# Interface mutations in a nanobody designed against ArsD

The target is ArsD, the arsenical resistance operon trans-acting repressor of Escherichia coli.

Target sequence: MKMLTVFDPAMCCSTGVCGSDVDQVLVNFSADVQWLKGRGVQIERYNLAHEPMSFVENEKAKAFLEASGAEGLPLLLLDGETVMAGRYPKRAELARWFGIPLEKVGLASTSCCGGKTSCC

Starting nanobody, numbered sequentially along the chain: DVQLVESGGGLVQAGGSLRLSCAASGFTSGVIGMYWGRQAPGKGREWVSGIIVETGSTYYADSVKGRFTISRDNAKNTLYLQMNNLKPEDTALYYCARLALGSSELFYWGQGTQVTVSS

Modelled complex:
């Protein structure tokens, strides 16, 4: 199974809920991370506020910070190769990276038929 | 060359307070964050607090949240750590660190200042 490495911007926690503040994008991504972990996907996340050493120890993260600064985060690596920067992936993107069918996530859009009037 | 010089450590009784300073000397550009860490005898290094320069946002380890306050004087390029309600388990060598772009070493550490909290 491929490994996902996430270099997060500085934050108090990875869940998107920090005291009274809620960041819905982080909440959704954290839920998607748990969904992937339930499927045995190996995921590592590093927080610029807590783990600056991890950013300099990874050559891709180090080069990214040098080129883009902290404003360019998050940085996502799939098996050590950059697949996304500057935003978090949606569940469909994650499913594609790991070869997980979208119908397992509750979407049945693929059931439409070409010539039948009873299709969605 | 860039240097980080910590000061303000010492011996204090439990419940007391100390204020640590970290003075950066030499010109530095591209500073992303400044940090406090500590290392107690026989233990690994522990991250304590950080501040992100661009936003001014501050972050704390759970063990010090509510007792320690990090701040930075942008004009003097000086980092502070106000430590209140000190406990014996806070005894450690406290060092500051800086994450910056455009230098031969992206992450720099100071030499540290000793804090000893007696029971």
């Amino acid at each position: 199974m491929k490994m996902l490495t996430v270099f997060d911007p500085a934050m108090c926690c990875s869940t998107g809920v920090c005291g009274s503040d809620v960041d819905q994008v982080l909440v959704n991504f954290s839920a998607d991370v748990q969904w992937l972990k339930g499927r045995g996907v190996q995921i590592e996340r590093y927080n610029l506020a807590h783990e600056p050493m991890s950013f300099v120890e990874n050559e891709k993260a180090k080069a990214f910070l040098e080129a883009s600064g902290a404003e360019g985060l998050p940085l996502l690596l799939l098996d050590g190769e950059t697949v996304m920067a500057g935003r978090y992936p949606k569940r469909a993107e994650l499913a594609r990276w790991f070869g997980i069918p979208l119908e397992k996530v509750g979407l049945a859009s693929t059931s439409c038929c070409g010539g039948k009037t009873s299709c969605c | 060359d860039v240097q980080l010089v910590e000061s303000g450590g010492g011996l204090v009784q439990a419940g007391g307070s100390l204020r640590l300073s970290c003075a950066a000397s030499g010109f530095t550009s591209g500073v992303i964050g400044m940090y406090w860490g500590r290392q107690a005898p026989g233990k690994g290094r522990e991250w304590v607090s950080g501040i992100i320069v661009e936003t001014g946002s501050t972050y704390y380890a759970d063990s010090v949240k509510g007792r320690f306050t990090i701040s930075r004087d942008n004009a003097k390029n000086t980092l502070y750590l106000q430590m209140n309600n000190l406990k014996p388990e806070d005894t450690a060598l406290y060092y500051c660190a800086r994450l910056a772009l455009g230098s031969s070493e992206l992450f720099y550490w100071g030499q540290g200042t000793q804090v000893t909290v007696s029971s």

All structures and binding changes described here are computed predictions, not measurements.

## CDR2 and the helix-facing side of CDR3

The I52M/E54H/Y59I/L106R mutant shows reduced predicted binding compared with the starting design, which serves as the parent sequence. In the parent, binder I52 rests against target A10, while binder Y59 hydrogen-bonds to the A10 backbone and covers target A10, M11, C12 and A49. Binder E54 lies near the like-charged target E71, and binder L106 meets target V56, K62 and E66. The mutant cannot be placed reliably on ArsD, so its contacts are unknown. Losing the tyrosine ring and putting a charge at 106 may outweigh any relief of repulsion at 54.

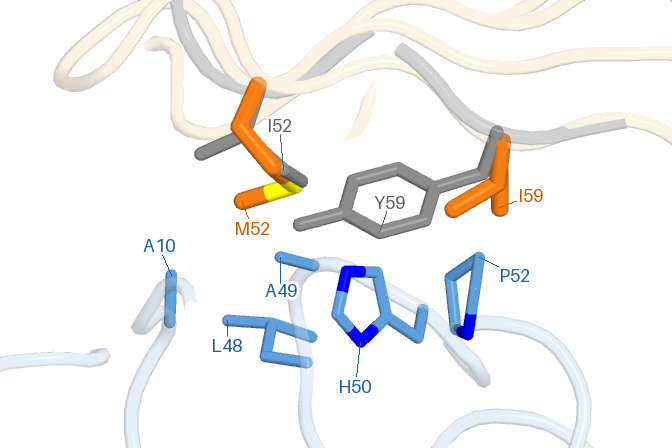
Binder mutations Y59I and I52M near target A10, L48, A49, H50 and P52, with the old binder overlaid on the new pose, old side chains in gray, new ones in orange and target residues in blue. Here and below, any dashes link polar atoms that lie close in one sampled model; the description keeps to bonds found in a majority of the models.

The L101I/L106Y mutant is predicted to bind less tightly than the parent sequence and is set aside. The two original CDR3 leucines lie against helical target residues, L101 on L65 and L106 on V56, K62 and E66. No dependable binding geometry emerges for the mutant. A tyrosine may be too bulky for the site at 106, but its effect cannot be separated from that of L101I.

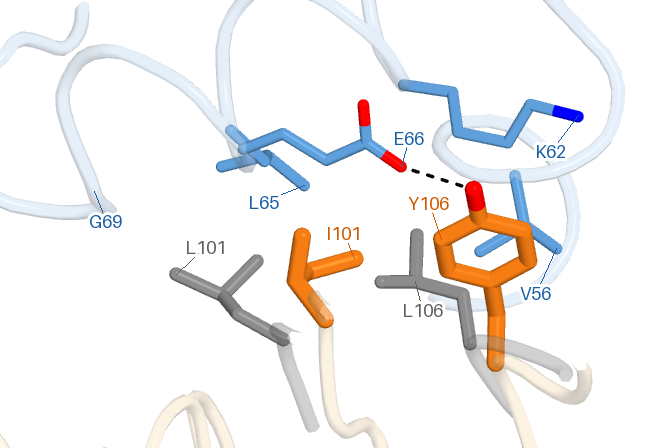
Binder mutations L106Y and L101I with target V56, K62, L65, E66 and G69.

Once Y35V and L106I are introduced, the modelled interaction weakens, and the parent sequence is kept. Y35, in the binder's CDR1, hydrogen-bonds to the backbone of target L48 and lies against A49 and P52. Valine has neither the hydroxyl nor the reach to do this, and isoleucine at 106 changes the shape presented to the target's helical surface. Either could contribute, although the mutant's placement is too uncertain to tell.

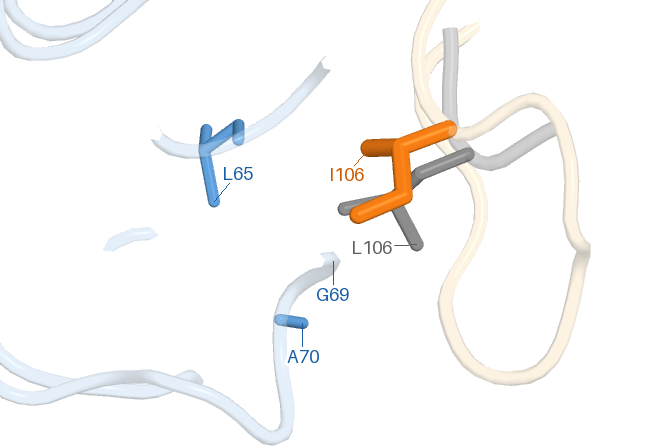
Binder mutation L106I with target L65, G69 and A70, the old binder overlaid on the new pose.

As a result of I52M and F107L, predicted affinity rises sharply. Binder M52 keeps the contact with target A10 and also reaches L48. Binder L107 meets the same target residues as the phenylalanine, P52, M53 and V56, while binder L101 eases away from target L65. The flexible methionine may follow the target loop more closely, and the smaller leucine may sit more comfortably on the nonpolar helical patch, but neither mutation is tested alone. This mutant becomes the parent sequence.

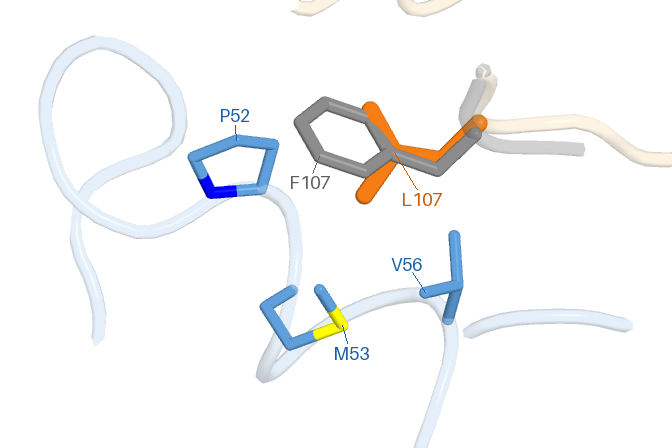
Binder mutation F107L with target P52, M53 and V56.

## The loop-facing tyrosines and the surrounding contacts

According to the prediction, the Y35M/L99K mutant binds far worse than the parent sequence. Both original residues engage target L48, binder Y35 through a hydrogen bond to its backbone and binder L99 through nonpolar packing. Methionine cannot replace the hydroxyl, and lysine brings a charge to a hydrophobic contact. These are plausible causes only, since the mutant has no well-defined bound position. Neither mutation is kept.

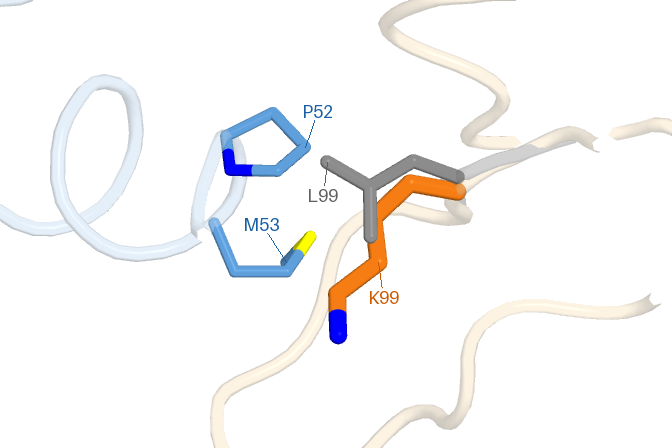
Binder mutation L99K with target P52 and M53, the old binder overlaid on the new pose.

The Y59F/L101T/L106Y/L107Y mutant shows reduced binding in the prediction and is not carried forward. Binder F59 preserves the tyrosine's packing with target A10, M11, C12 and A49, and binder T101 settles against target E66. The new tyrosines make poorer contact: Y106 only grazes target V56 and K62, and Y107 keeps target P52 and M53 but loses V56. Binder W109 also leaves target M53. New contacts from binder I32, E54 and L99 to target L65, E71 and P52, respectively, do not compensate. The larger rings appear to fit the helical surface less well than the leucines.

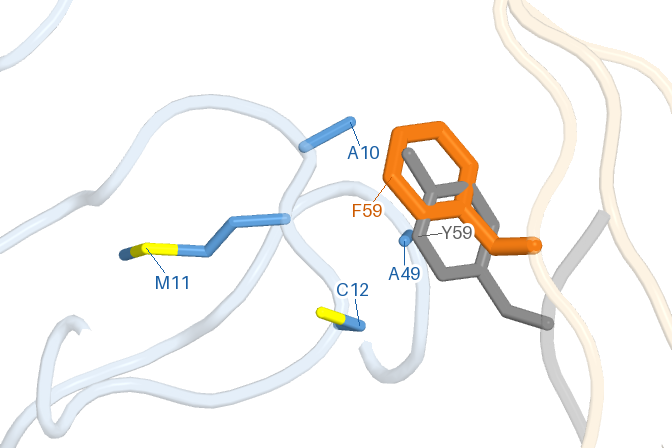
Binder mutation Y59F with target A10, M11, C12 and A49.

The I32L/M52I mutant is expected to bind less tightly than the parent sequence, which is retained. Binder L32 turns a marginal contact with target A70 into a firmer one, whereas the restored I52 touches target A10 but no longer L48. Elsewhere, binder L101 regains target L65 and binder L106 loses target E66. The result is consistent with a preference for methionine at 52, although I32L may share responsibility.

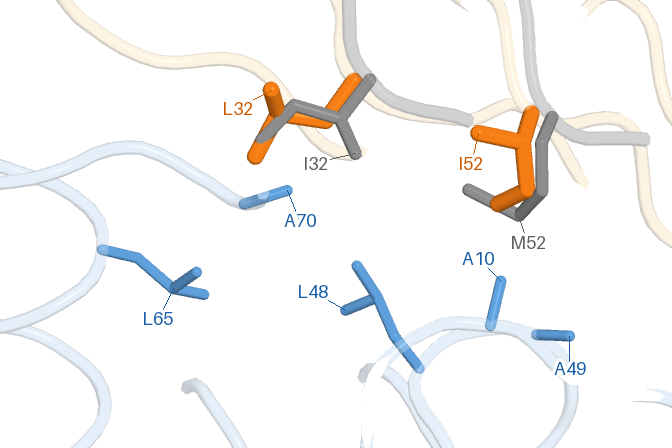
Binder mutations M52I and I32L with target A10, L48, A49, L65 and A70.

Once S29G and L101I are introduced, the predicted interaction persists essentially unaltered. Binder position 29 has no stable contact as either serine or glycine. Binder I101 skims target L65 and E66 much as the leucine does, and also brushes G69. Added packing of binder I32 on target L65 and binder E54 on target E71 brings no evident benefit, and the parent sequence stays in place.

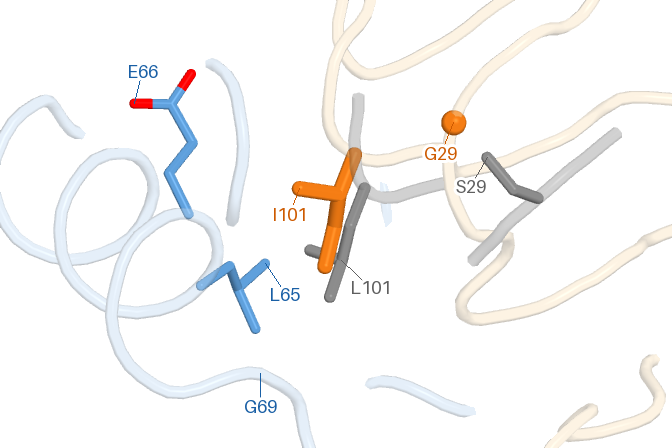
Binder mutations L101I and S29G with target L65, E66 and G69.

As a result of Y35M and Y59I, much of the predicted affinity is lost, and both are discarded. In the parent sequence, the two binder tyrosines share target A49, with Y35 extending to L48 and P52 and Y59 to A10, M11 and C12. The mutant has no reliable docking arrangement. Removing both rings, along with the hydroxyl that bonds to the L48 backbone, probably leaves little to hold these target loops.

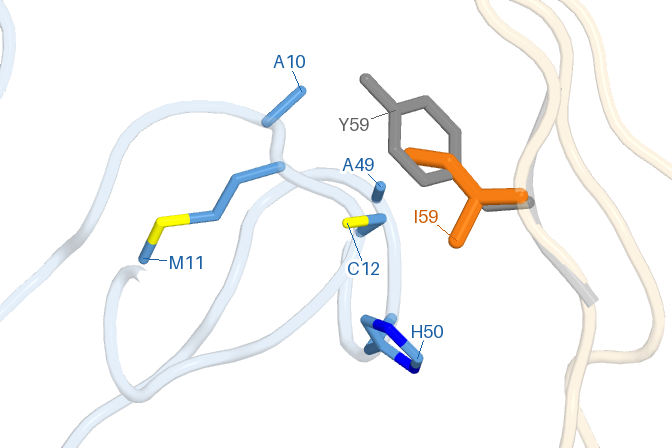
Binder mutation Y59I with target A10, M11, C12, A49 and H50.

According to the prediction, the V31I/E54S/T55S/L101I mutant binds about as well as the parent sequence and does not replace it. Binder positions 31 and 55 make no lasting contact before or after mutation. Binder S54 lightly touches target E71, and binder I101 packs against target E66. These positions seem to lie at the rim of the interface, where modest changes are tolerated.

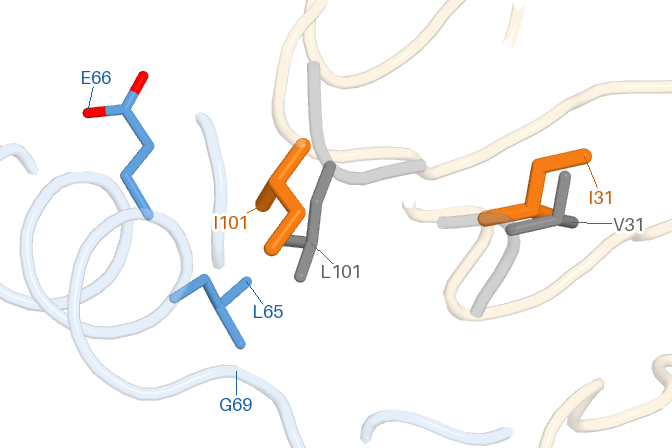
Binder mutations L101I and V31I with target L65, E66 and G69.

Introducing Y35I and L107M greatly decreases the computed affinity, so the parent sequence stands. Isoleucine cannot reproduce the hydrogen bond from binder Y35 to target L48, and methionine replaces a branched leucine seated on target P52, M53 and V56. The mutant's position on the target is unresolved. Its resemblance to the earlier Y35 mutants points to the lost tyrosine, leaving the effect of methionine at 107 uncertain.

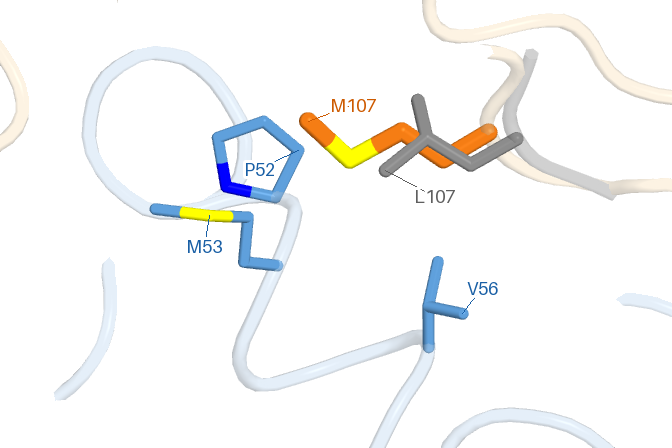
Binder mutation L107M with target P52, M53 and V56.

The Y35M/L106V mutant shows greatly reduced predicted binding and is dropped. It removes the binder ring and hydroxyl that engage target L48, A49 and P52, and shortens the side chain facing target V56, K62 and E66. Again, no trustworthy pose is obtained. Every mutant lacking Y35 behaves this way, whatever accompanies the substitution, which suggests that this tyrosine anchors the binder.

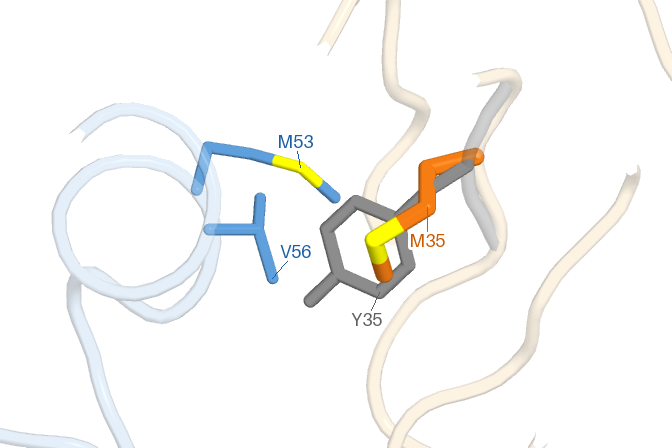
Binder mutation Y35M with target M53 and V56, the old binder overlaid on the new pose.

## The interface rim and the CDR3 loop

The S29G/V31I mutant is predicted to bind slightly more tightly than the parent sequence. Neither CDR1 position contacts the target consistently, before or after, although binder E54 gains packing against target E71. That contact also appears in earlier mutants that bring no gain, so the contacts do not explain the result. An indirect effect on loop shape is possible. Both mutations join I52M and F107L in the parent sequence.

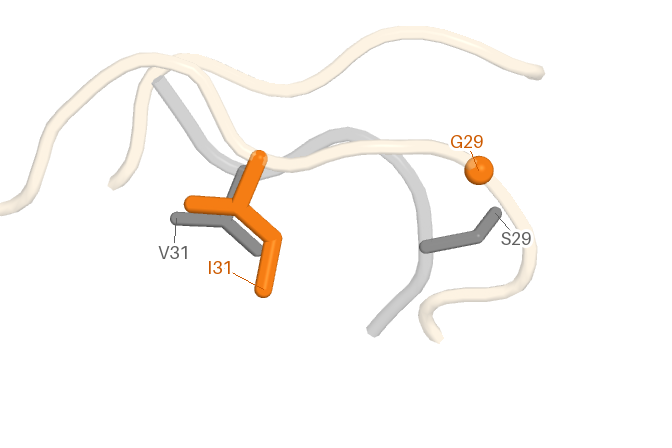
Binder mutations S29G and V31I, with no target residue near enough to be drawn.

Once M52I, S57E, A100L and L101I are introduced, the modelled interaction weakens markedly, and none is kept. Binder I52 contacts target A10, as M52 does in the current parent. Binder E57 and L100 form no stable contacts, and I101 only grazes target L65. The binder's framework residue W47 loses its packing on target A49, while binder I32 gains target L48. These small shifts do not readily account for so large a loss, although this is again a weaker mutant in which position 52 reverts to isoleucine.

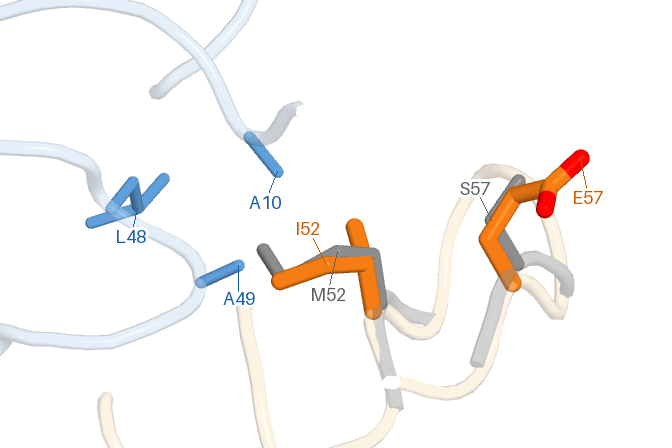
Binder mutations M52I and S57E with target A10, L48 and A49.

As a result of L99I and L106V, predicted affinity falls steeply. Binder residue 99 shifts from target L48 to P52, and the shorter V106 keeps target V56, K62 and E66 but not L65, which L106 reaches in the current parent. Binder L107 also loses target P52, and binder E54 loses its packing on target E71. Both new side chains are hydrophobic but branch closer to the backbone, so shape and reach appear to matter here as well as hydrophobicity. The parent sequence keeps both leucines.

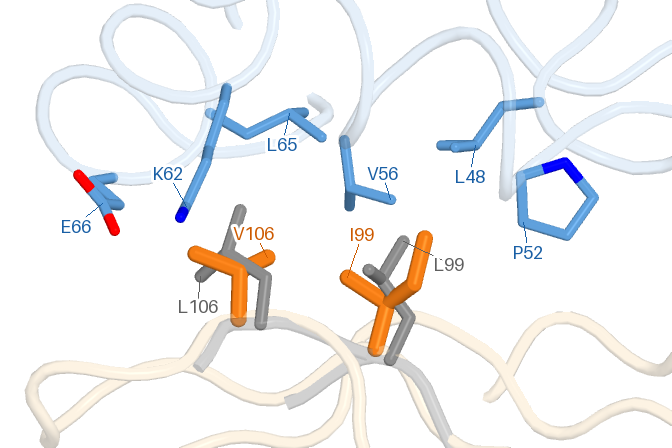
Binder mutations L106V and L99I with target L48, P52, V56, K62, L65 and E66.

According to the prediction, the E105Y/L107W mutant binds worse than the parent sequence, which is retained. Binder position 105 has no persistent contact in either form, and W107 still covers target P52, M53 and V56. The losses occur nearby, as binder L99 parts from target L48 and binder L106 from target V56 and L65. The bulky indole may keep its own contacts at the expense of its neighbors, though a contribution from E105Y cannot be excluded.

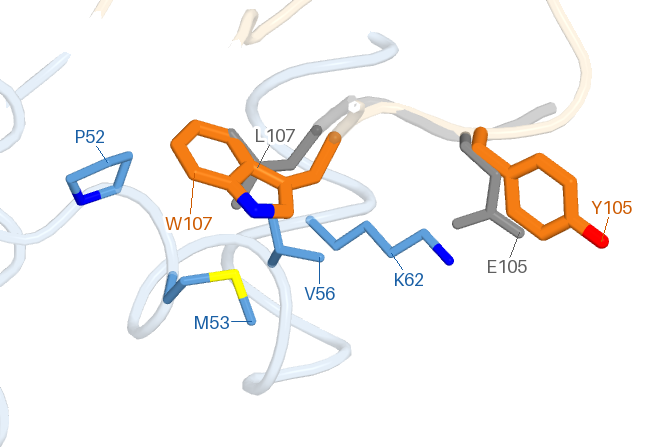
Binder mutations L107W and E105Y with target P52, M53, V56 and K62.

Introducing G30T, V53A, E54S and L101T slightly increases the predicted affinity, and this mutant becomes the parent sequence. Binder positions 30 and 53 remain without stable contacts, and T101 skims target L65 and E66 as the leucine does. E54S gives up packing against target E71 but also removes a negative charge beside it. Reduced repulsion may help, yet E54S also occurs in an earlier mutant with unchanged predicted binding, made when E54 had no steady contact with E71. The gain cannot be assigned to a single mutation.

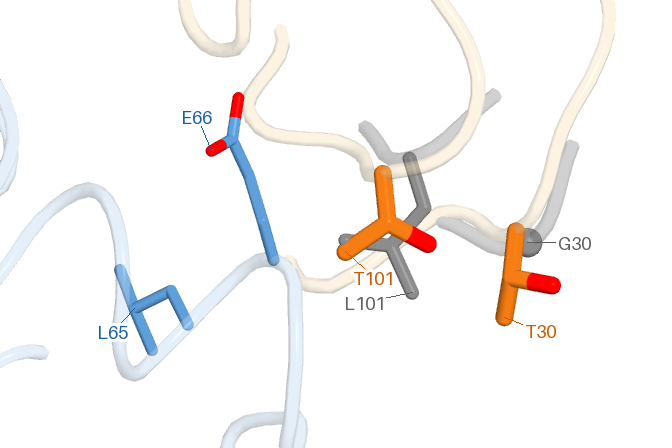
Binder mutations L101T and G30T with target L65 and E66.

The S103L/S104P mutant shows essentially unchanged predicted binding and is not adopted. Neither CDR3 position engages the target consistently, before or after mutation. Binder M52 picks up target L48 while binder L106 loses target E66, and these shifts may offset each other. This stretch of the binder loop appears to accept a larger side chain and a proline without clear cost or benefit.

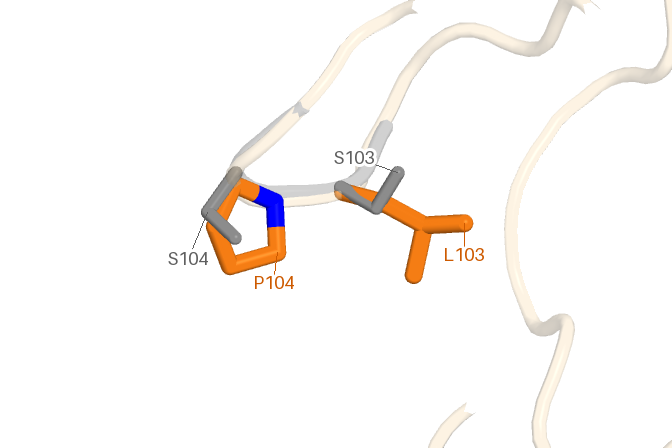
Binder mutations S103L and S104P, with no target residue near enough to be drawn.

## The interface as a whole

The best design overall carries S29G, G30T, V31I, I52M, V53A, E54S, L101T and F107L. It is predicted to bind far better than the starting nanobody, with the largest step coming from the I52M/F107L pair. Confidence in its modelled interface is moderate.

Final sequence: DVQLVESGGGLVQAGGSLRLSCAASGFTGTIIGMYWGRQAPGKGREWVSGIMASTGSTYYADSVKGRFTISRDNAKNTLYLQMNNLKPEDTALYYCARLATGSSELLYWGQGTQVTVSS

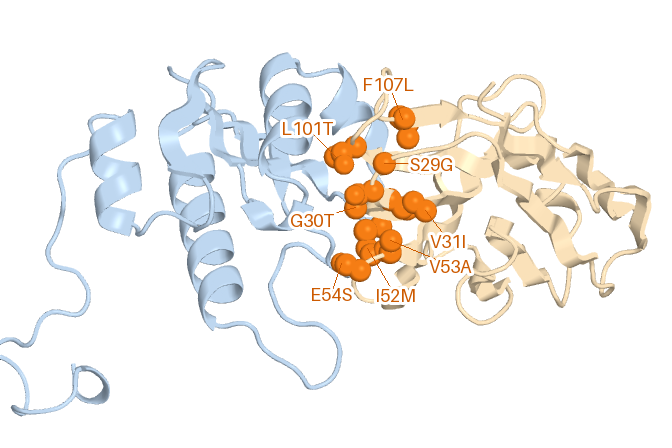
The final complex, with ArsD in pale blue, the nanobody in pale orange and the side chains that differ from the starting design as orange spheres.

Because every mutant combines several mutations, preferences at single positions remain inferences. Against the target loops at A10–C12 and L48–H50, the predictions favor aromatic side chains, some of which also hydrogen-bond to the target backbone. Binder Y35 bonds to target L48, binder W47 bonds to target A49 and packs against H50, and binder Y59 spans both loops. Phenylalanine at 59 preserves that packing, though only in a mutant predicted to be weaker overall. At binder position 52, beside target A10, flexible methionine appears preferable to isoleucine.

In CDR3, the predictions favor leucine at three positions: 99 against target L48, 106 against target V56, K62, L65 and E66, and 107 against target P52, M53 and V56. Binder W109 adds framework packing on target M53. Rim positions 29–31, 53–55, 101, 103 and 104 of the binder are more permissive, and a small neutral residue at 54 avoids a like charge near target E71. The predictions argue against replacing binder Y35, removing the ring at 59, placing charged or β-branched residues at 99 or 106, and putting large aromatic side chains at 106 or 107.